How do you grip a helical surface where oily side chains sit among long, positively charged arginines? A binder has to cover the greasy parts without stranding charged or polar groups away from water. That is the problem posed by this site on BssR, a biofilm regulator from Enterobacteriaceae. Every structure and outcome here is computed, and none comes from a binding measurement.

The target: MPGRHKQDLVQKMIAAQSELQRYLILHKAKGYMADSDSAQLREILFGLCSTLREQFPLFRSILTQEEVMAFQEGTGALTTAALCLMGGKHDCPRFVAVDTAKLEQNLKIVQRATGYLTRNHTVQDA

The starting design, a 64-residue minibinder and our first lead: SSEEVMERLIAKLEKLAGDKVPPEKLEEFKEHVREAFAGIGDNPKRAEQVYILLLNQFIIWYAF

Predicted complex (target, then binder):
């Protein structure tokens, strides 16, 4: 069911986008984040990237070139976000210094990708 | 070691790329790999995670 895999994956990308956005909103409000909050987001992003690698080949053939690019750019940005959350050299046990500008930059890339993947697709599975 | 994990990833990418990936794109991705491993230090658990993330990204971008 190639179309179902595509739809499931887009929804998972949107969920990861929302978690990254929530993380950044909280960081802006507090000025810091606990290491556990960063670890939670990192695990979410890692799991999604693994799922994308497993499932993307199953439906790539039904995608337009532009949809392929959106998935590729979105997953690249989610990977970059996960890598930002792995910088352990300067981590503090109670909070971690995170390059939030880089996370915001990649959130915008993900938002553009998921926006493209959903904007023309209100009932297109039929 | 983290350096050994990184070297294994680079070798794997070269094998996967074969003739399918433009050389300049492969070299660009190898530099991305080196930067990611430099950022985590010598941490075996994180090195394994970085390996998997970057291999998955490469497969999504270039293996098709």
């Amino acid at each position: 069911m190639p179309g179902r895999h595509k739809q499931d994956l887009v929804q998972k990308m949107i969920a990861a986008q929302s978690e990254l956005q929530r993380y950044l909103i909280l960081h802006k409000a507090k000025g810091y984040m606990a290491d556990s909050d960063s670890a939670q987001l990192r695990e979410i992003l890692f799991g999604l990237c693994s799922t994308l690698r497993e499932q993307f080949p199953l439906f790539r053939s039904i995608l337009t070139q532009e949809e392929v690019m959106a998935f590729q750019e979105g997953t690249g940005a989610l990977t970059t976000a996960a890598l930002c959350l792995m910088g352990g050299k300067h981590d503090c046990p109670r909070f971690v210094a995170v390059d939030t500008a880089k996370l915001e930059q990649n959130l915008k890339i993900v938002q553009r990708a998921t926006g493209y993947l959903t904007r023309n697709h209100t009932v297109q599975d039929a | 070691s983290s350096e050994e994990v990184m070297e294994r990833l680079i070798a794997k990418l070269e094998k996967l790329a074969g003739d399918k990936v433009p050389p300049e794109k492969l070299e660009e991705f190898k530099e991305h790999v080196r930067e990611a491993f430099a950022g985590i230090g010598d941490n075996p658990k994180r090195a394994e995670q970085v390996y998997i993330l970057l291999l998955n990204q490469f497969i999504i971008w270039y293996a098709f």

Each variant makes its swaps in the current lead and is compared with it.

True or false: Arg46Asp/Leu53Val would cost the binder some of its binding.

Result: True, the predicted loss is large. Binder Asp46 forms a salt bridge with target Lys89 but gives up a hydrogen bond to the target's Met86 backbone. Where the binder's leucine touched target Phe46, Cys49, Ala82 and Met86, the shorter valine reaches only Phe46 and Thr79.

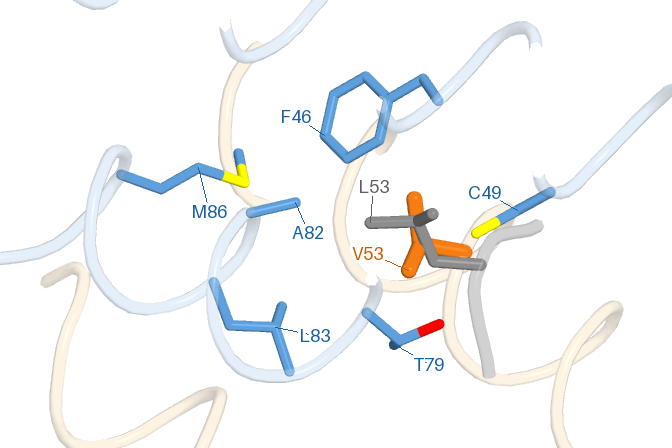
Leu53Val near target Phe46, Cys49 and Met86, with the old side chain gray, the new one orange and target residues blue. In every panel, a dashed line is a polar contact in that particular model; the description keeps to bonds found in a majority of the models.

Would Arg46Trp/Leu53His strengthen the binder's grip?

Result: No, the predicted grip is far weaker. The variant has no reliable docking position, so contacts cannot explain the loss. Polar histidine may suit the leucine's oily surroundings poorly.

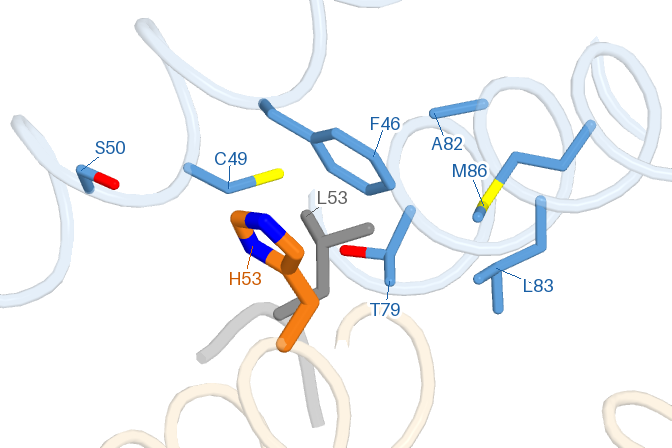
Leu53His with target Phe46, Cys49, Ala82 and Met86.

Is Gln57Leu harmful or helpful to the complex?

Result: Helpful, by a large predicted margin. On the binder's third helix, glutamine touched only target Thr79, while leucine also covers Thr75 and Gly76. Glycine leaves an open spot that a nonpolar side chain can probably fill without burying an amide. This variant becomes the current lead.

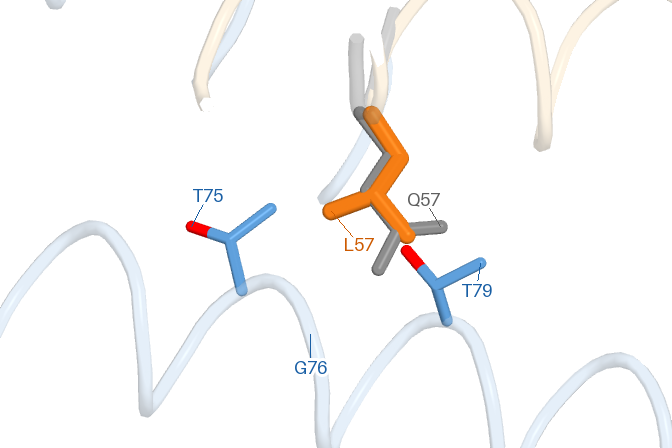
Gln57Leu against target Thr75, Gly76 and Thr79.

Could Arg46Gln/Leu53Thr weaken the interaction?

Result: Yes, it is expected to weaken greatly. The binder's placement becomes uncertain. Small, polar threonine is plausibly a poor substitute for leucine, though either swap could be responsible.

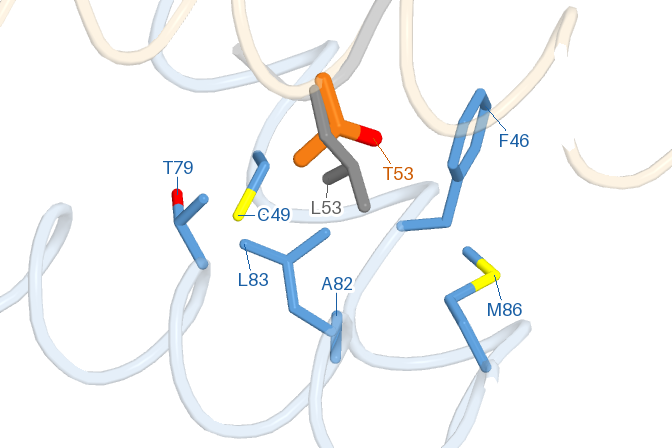
Leu53Thr, laid onto the earlier pose, near target Phe46, Cys49 and Leu83.

True or false: Leu53Gln/Leu54Tyr would cost the binder some binding.

Result: True, modelled binding falls sharply. Both binder leucines rested on target Leu83, and with an amide and a bulky ring in their places, no dependable binding arrangement emerges.

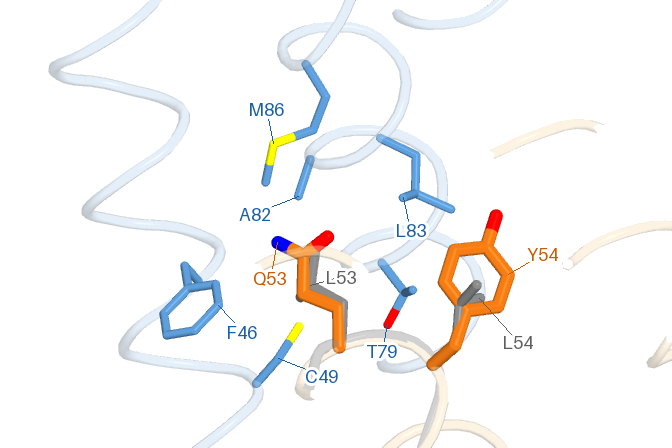
Leu53Gln/Leu54Tyr, laid onto the earlier pose, near target Phe46 and Leu83.

Would His32Tyr/Arg46Phe strengthen the hold on the target?

Result: Yes, predicted binding improves. The histidine on the binder's second helix had no steady partner, whereas tyrosine hydrogen-bonds to target Thr80 and touches Leu83. Binder Phe46 lies against target Arg42 and Met86, replacing an arginine that probably repelled Arg42. Either swap could account for the gain, and both enter the current lead.

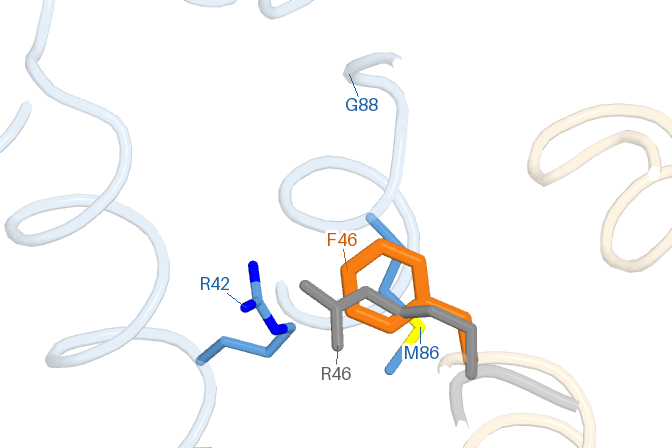
Arg46Phe beside target Arg42 and Met86.

Is Ile60Gln harmful or helpful?

Result: Harmful, according to the prediction. The binder's isoleucine nestled among target Leu52, Arg53, Phe56 and Gln72. Glutamine keeps only Phe56 of these, and its new hydrogen bond to target Thr75 apparently cannot repay the lost packing.

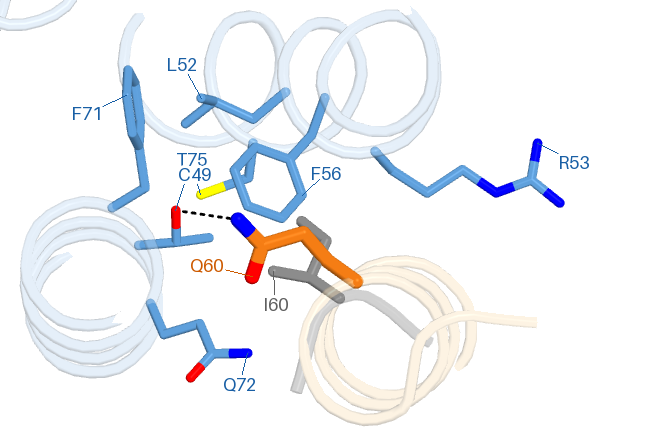
Ile60Gln among target Leu52, Arg53, Phe56, Gln72 and Thr75.

Could Leu57His/Ile60Phe weaken the interaction?

Result: Yes, the computed drop is steep. Binder His57 retreats to target Thr79 alone, uncovering Thr75 and Gly76. Binder Phe60 reaches target Phe71 and Thr75 but loses Arg53 and the backbone hydrogen bond to Gln72. The larger ring may fit awkwardly, though its effect is not isolated.

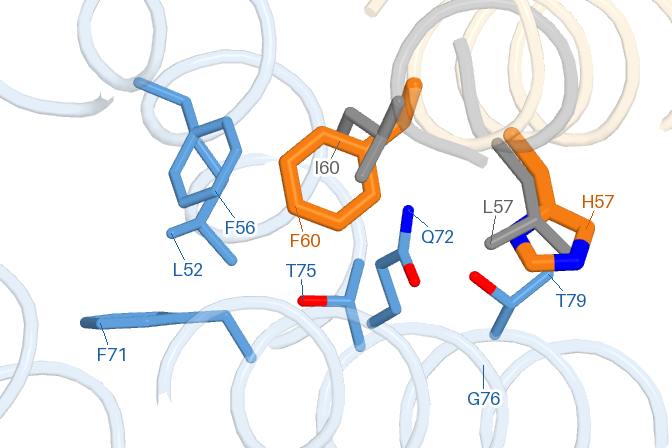
Leu57His/Ile60Phe with target Phe56, Phe71, Thr75 and Thr79.

True or false: Val50Ala/Ile59Gln would sacrifice some binding.

Result: False, it gains predicted binding. Binder Ala50 only grazes target Leu83 and Met86, where valine packed, but binder Leu54 now meets Leu83. The binder's Ile59 hardly reached target Arg53, while glutamine both leans on it and hydrogen-bonds to it. The two swaps share the credit and join the current lead.

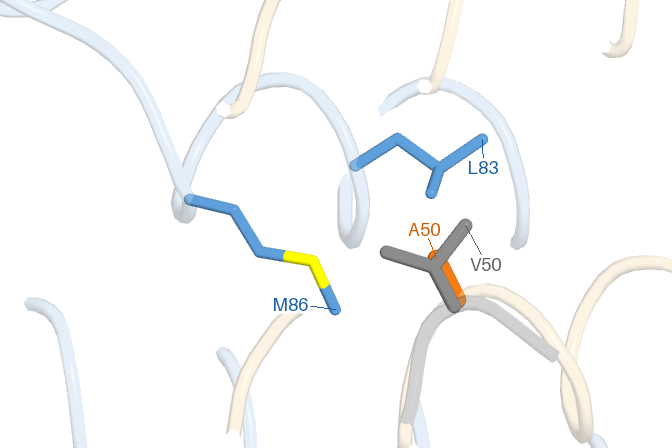
Val50Ala next to target Leu83 and Met86.

Would Gln49Lys/Phe64Asp tighten the grip?

Result: No, predicted binding stays roughly level, and the current lead stands. Binder Lys49 keeps its contact with target Phe46 and adds a salt bridge to Glu43. At the binder's tail, aspartate gives up the ring's packing on target Arg53, Phe56 and Pro57. The effects may be small or may cancel.

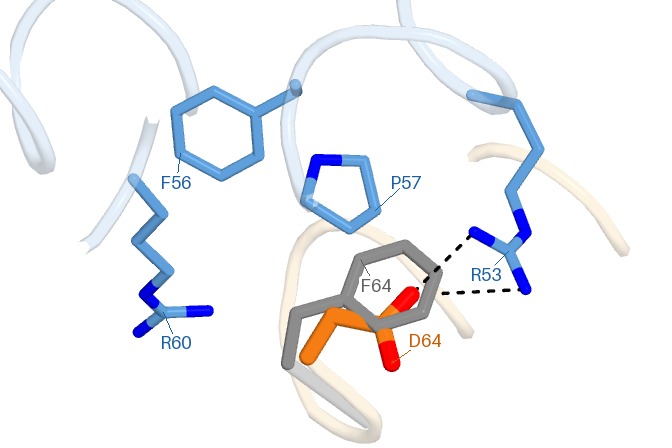
Phe64Asp near target Arg53, Phe56, Pro57 and Arg60.

Is Leu53Trp/Leu54Asp harmful or helpful?

Result: Very harmful, as modelled. No trustworthy pose is found. Tryptophan may be too large for the space between target Phe46 and Leu83, and aspartate would bring a charge up to Leu83.

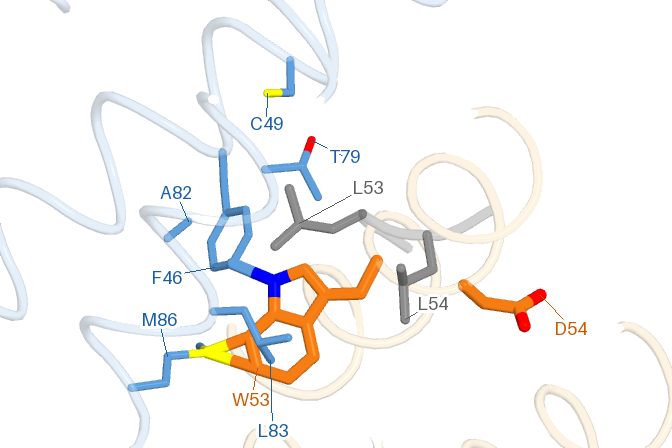
Leu53Trp/Leu54Asp with target Phe46, Cys49, Ala82 and Leu83.

Could Ile52Val/Phe64Ala weaken the interaction?

Result: Unlikely, it should stay similar. Binder Val52 still touches target Phe46, and binder Ala64 touches only target Arg60. The terminal ring seems to contribute less than its contacts suggest. Neither swap is kept.

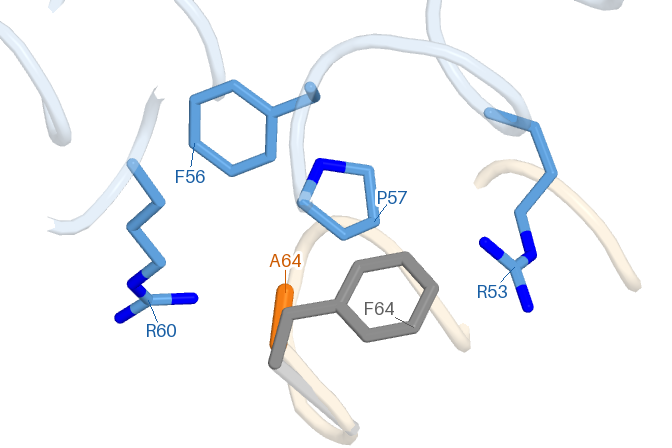
Phe64Ala beside target Phe56, Pro57 and Arg60.

True or false: Pro22Glu/Phe64Asp would give up some binding.

Result: False, predicted binding is retained. Binder position 22 sits in a loop with no steady target contact before or after. The terminal aspartate has none either, further suggesting that the phenylalanine is dispensable. The current lead is unchanged.

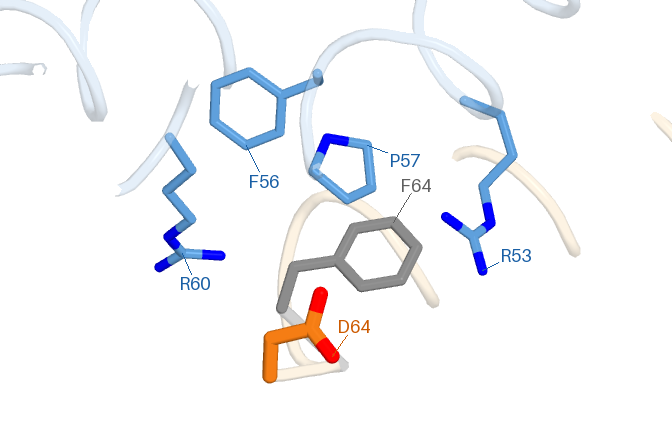
Phe64Asp with target Arg53, Phe56, Pro57 and Arg60.

Would Ala36Asn/Asn56Leu strengthen the grip?

Result: No, the modelled grip weakens greatly. The binder shifts, and its residue 36 leaves target Leu83 to hydrogen-bond with Lys102. Binder Leu56 adds target Cys49 and Thr75 to the asparagine's Arg53 contact, but binder Leu53 and Leu57 lose those same two partners. The new contacts seem to displace established ones.

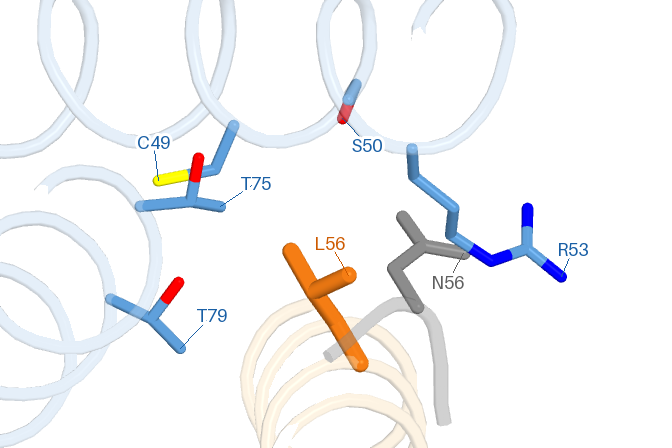
Asn56Leu among target Cys49, Arg53 and Thr75.

Is Gln49Glu/Leu54Val harmful or helpful?

Result: Neither, it is predicted to be roughly neutral and is not kept. Binder Glu49 stays on target Phe46 and forms a salt bridge with Arg42. Binder Val54 nearly loses touch with target Leu83, which binder Tyr32 now contacts. These gains may offset the shorter side chain.

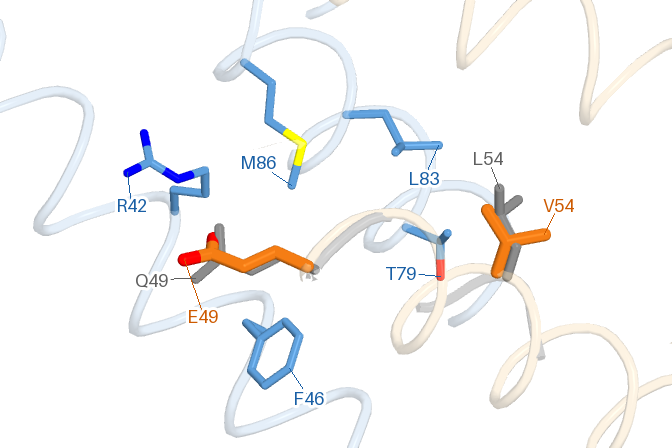
Gln49Glu/Leu54Val near target Arg42, Phe46 and Leu83.

Could Tyr32Lys/Leu53Val weaken the interaction?

Result: Yes, predicted binding declines. Binder Lys32 only brushes target Thr80, without the tyrosine's hydrogen bond. Binder Val53 keeps target Cys49 and Leu83 and adds Thr79, but loses Phe46 and Ala82. Both losses may matter.

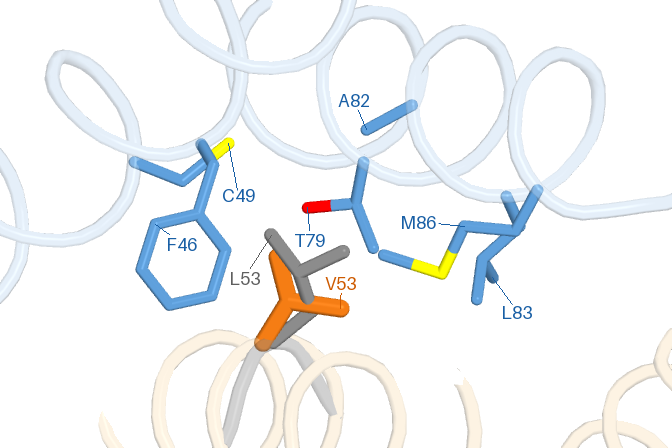
Leu53Val among target Phe46, Cys49, Thr79 and Leu83.

True or false: Leu53Asn/Phe64Trp would cost some binding.

Result: True, the prediction shows a loss. Binder Asn53 holds on to target Phe46 alone, and binder Gln59 loses its hydrogen bond to target Arg53. The tryptophan covers target Phe56, Pro57 and Arg60. Since the tail tolerated other swaps, the missing leucine is the likelier cause.

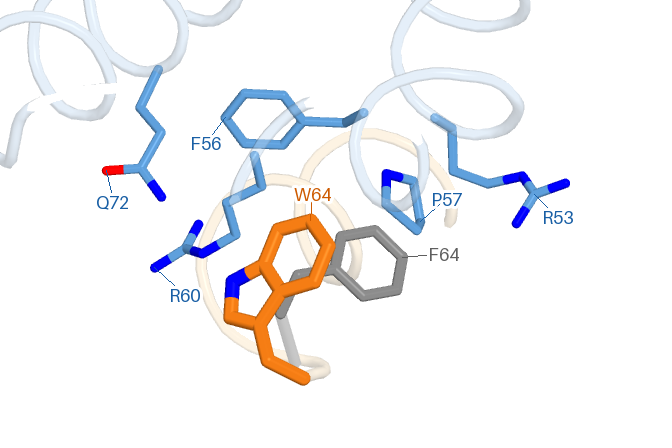
Phe64Trp against target Phe56, Pro57 and Arg60.

Would Gln59Glu strengthen the binder's hold?

Result: No, computed binding stays about where it was, so glutamine remains. The hydrogen bond to target Arg53 becomes a salt bridge, with packing preserved. The cost of pulling water away from a charge may cancel the extra attraction.

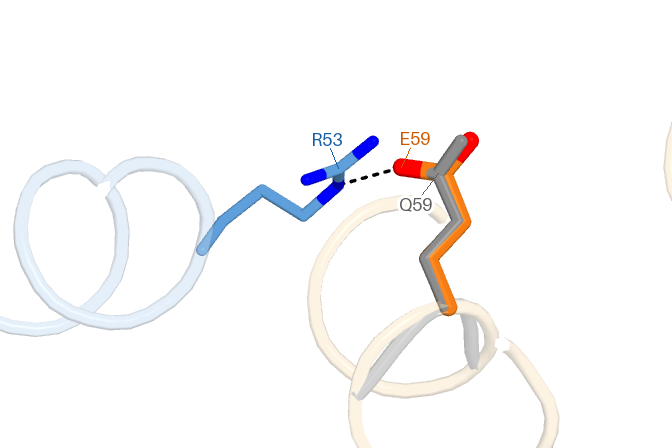
Gln59Glu beside target Arg53.

Is Phe46Gln/Ala50Arg harmful or helpful?

Result: Harmful, with a large predicted loss. Binder Gln46 has no steady contact where the ring touched target Arg42 and Met86. Binder Arg50 hydrogen-bonds to the target's Met86 backbone but brings positive charge close to Arg42, a likely repulsion. The pose shifts, and binder Tyr32, Ala36 and Ile40 lose their contacts with target Thr80, Leu83 and Met86, respectively.

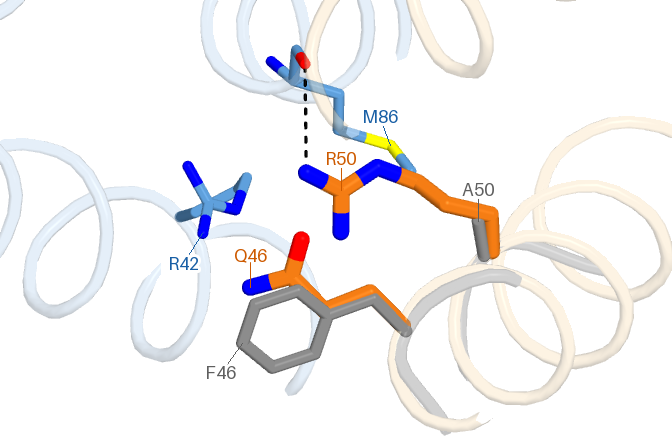
Phe46Gln/Ala50Arg near target Arg42 and Met86, with the old binder laid onto the new pose.

The best design overall carries His32Tyr/Arg46Phe/Val50Ala/Gln57Leu/Ile59Gln. It is predicted to bind far better than the start, with a confidently modelled interface.

Its sequence: SSEEVMERLIAKLEKLAGDKVPPEKLEEFKEYVREAFAGIGDNPKFAEQAYILLLNLFQIWYAF

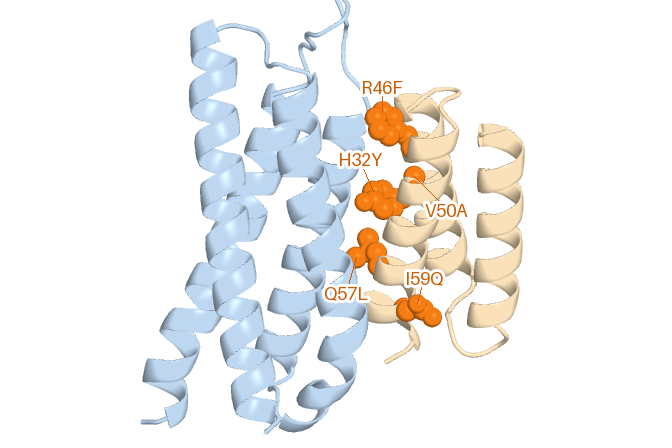
The final complex, with the target pale blue, the binder pale orange and side chains that differ from the start as orange spheres.

So what does BssR want? The predictions favor medium-sized nonpolar side chains along the binder's third helix: Leu57 over target Thr75, Gly76 and Thr79, Ile60 against target Leu52 and Phe56, and Leu53 among target Phe46, Cys49, Ala82 and Leu83. Single swaps support the first two. Leu53 was never changed alone, but every variant replacing it fared worse.

Around that core, on evidence from paired swaps, the predictions favor binder Tyr32 reaching target Thr80, an aromatic ring at binder position 46 beside target Arg42 and Met86, and a small residue at binder position 50. Binder position 59 takes glutamine or glutamate about equally well as a partner for target Arg53, while binder positions 49 and 64 look tolerant.

They argue against polar residues in the core, positive charge near target Arg42, and larger side chains that push the binder out of its pose. No variant that added a salt bridge improved predicted binding, so covering the target's oily surface looks like the first priority.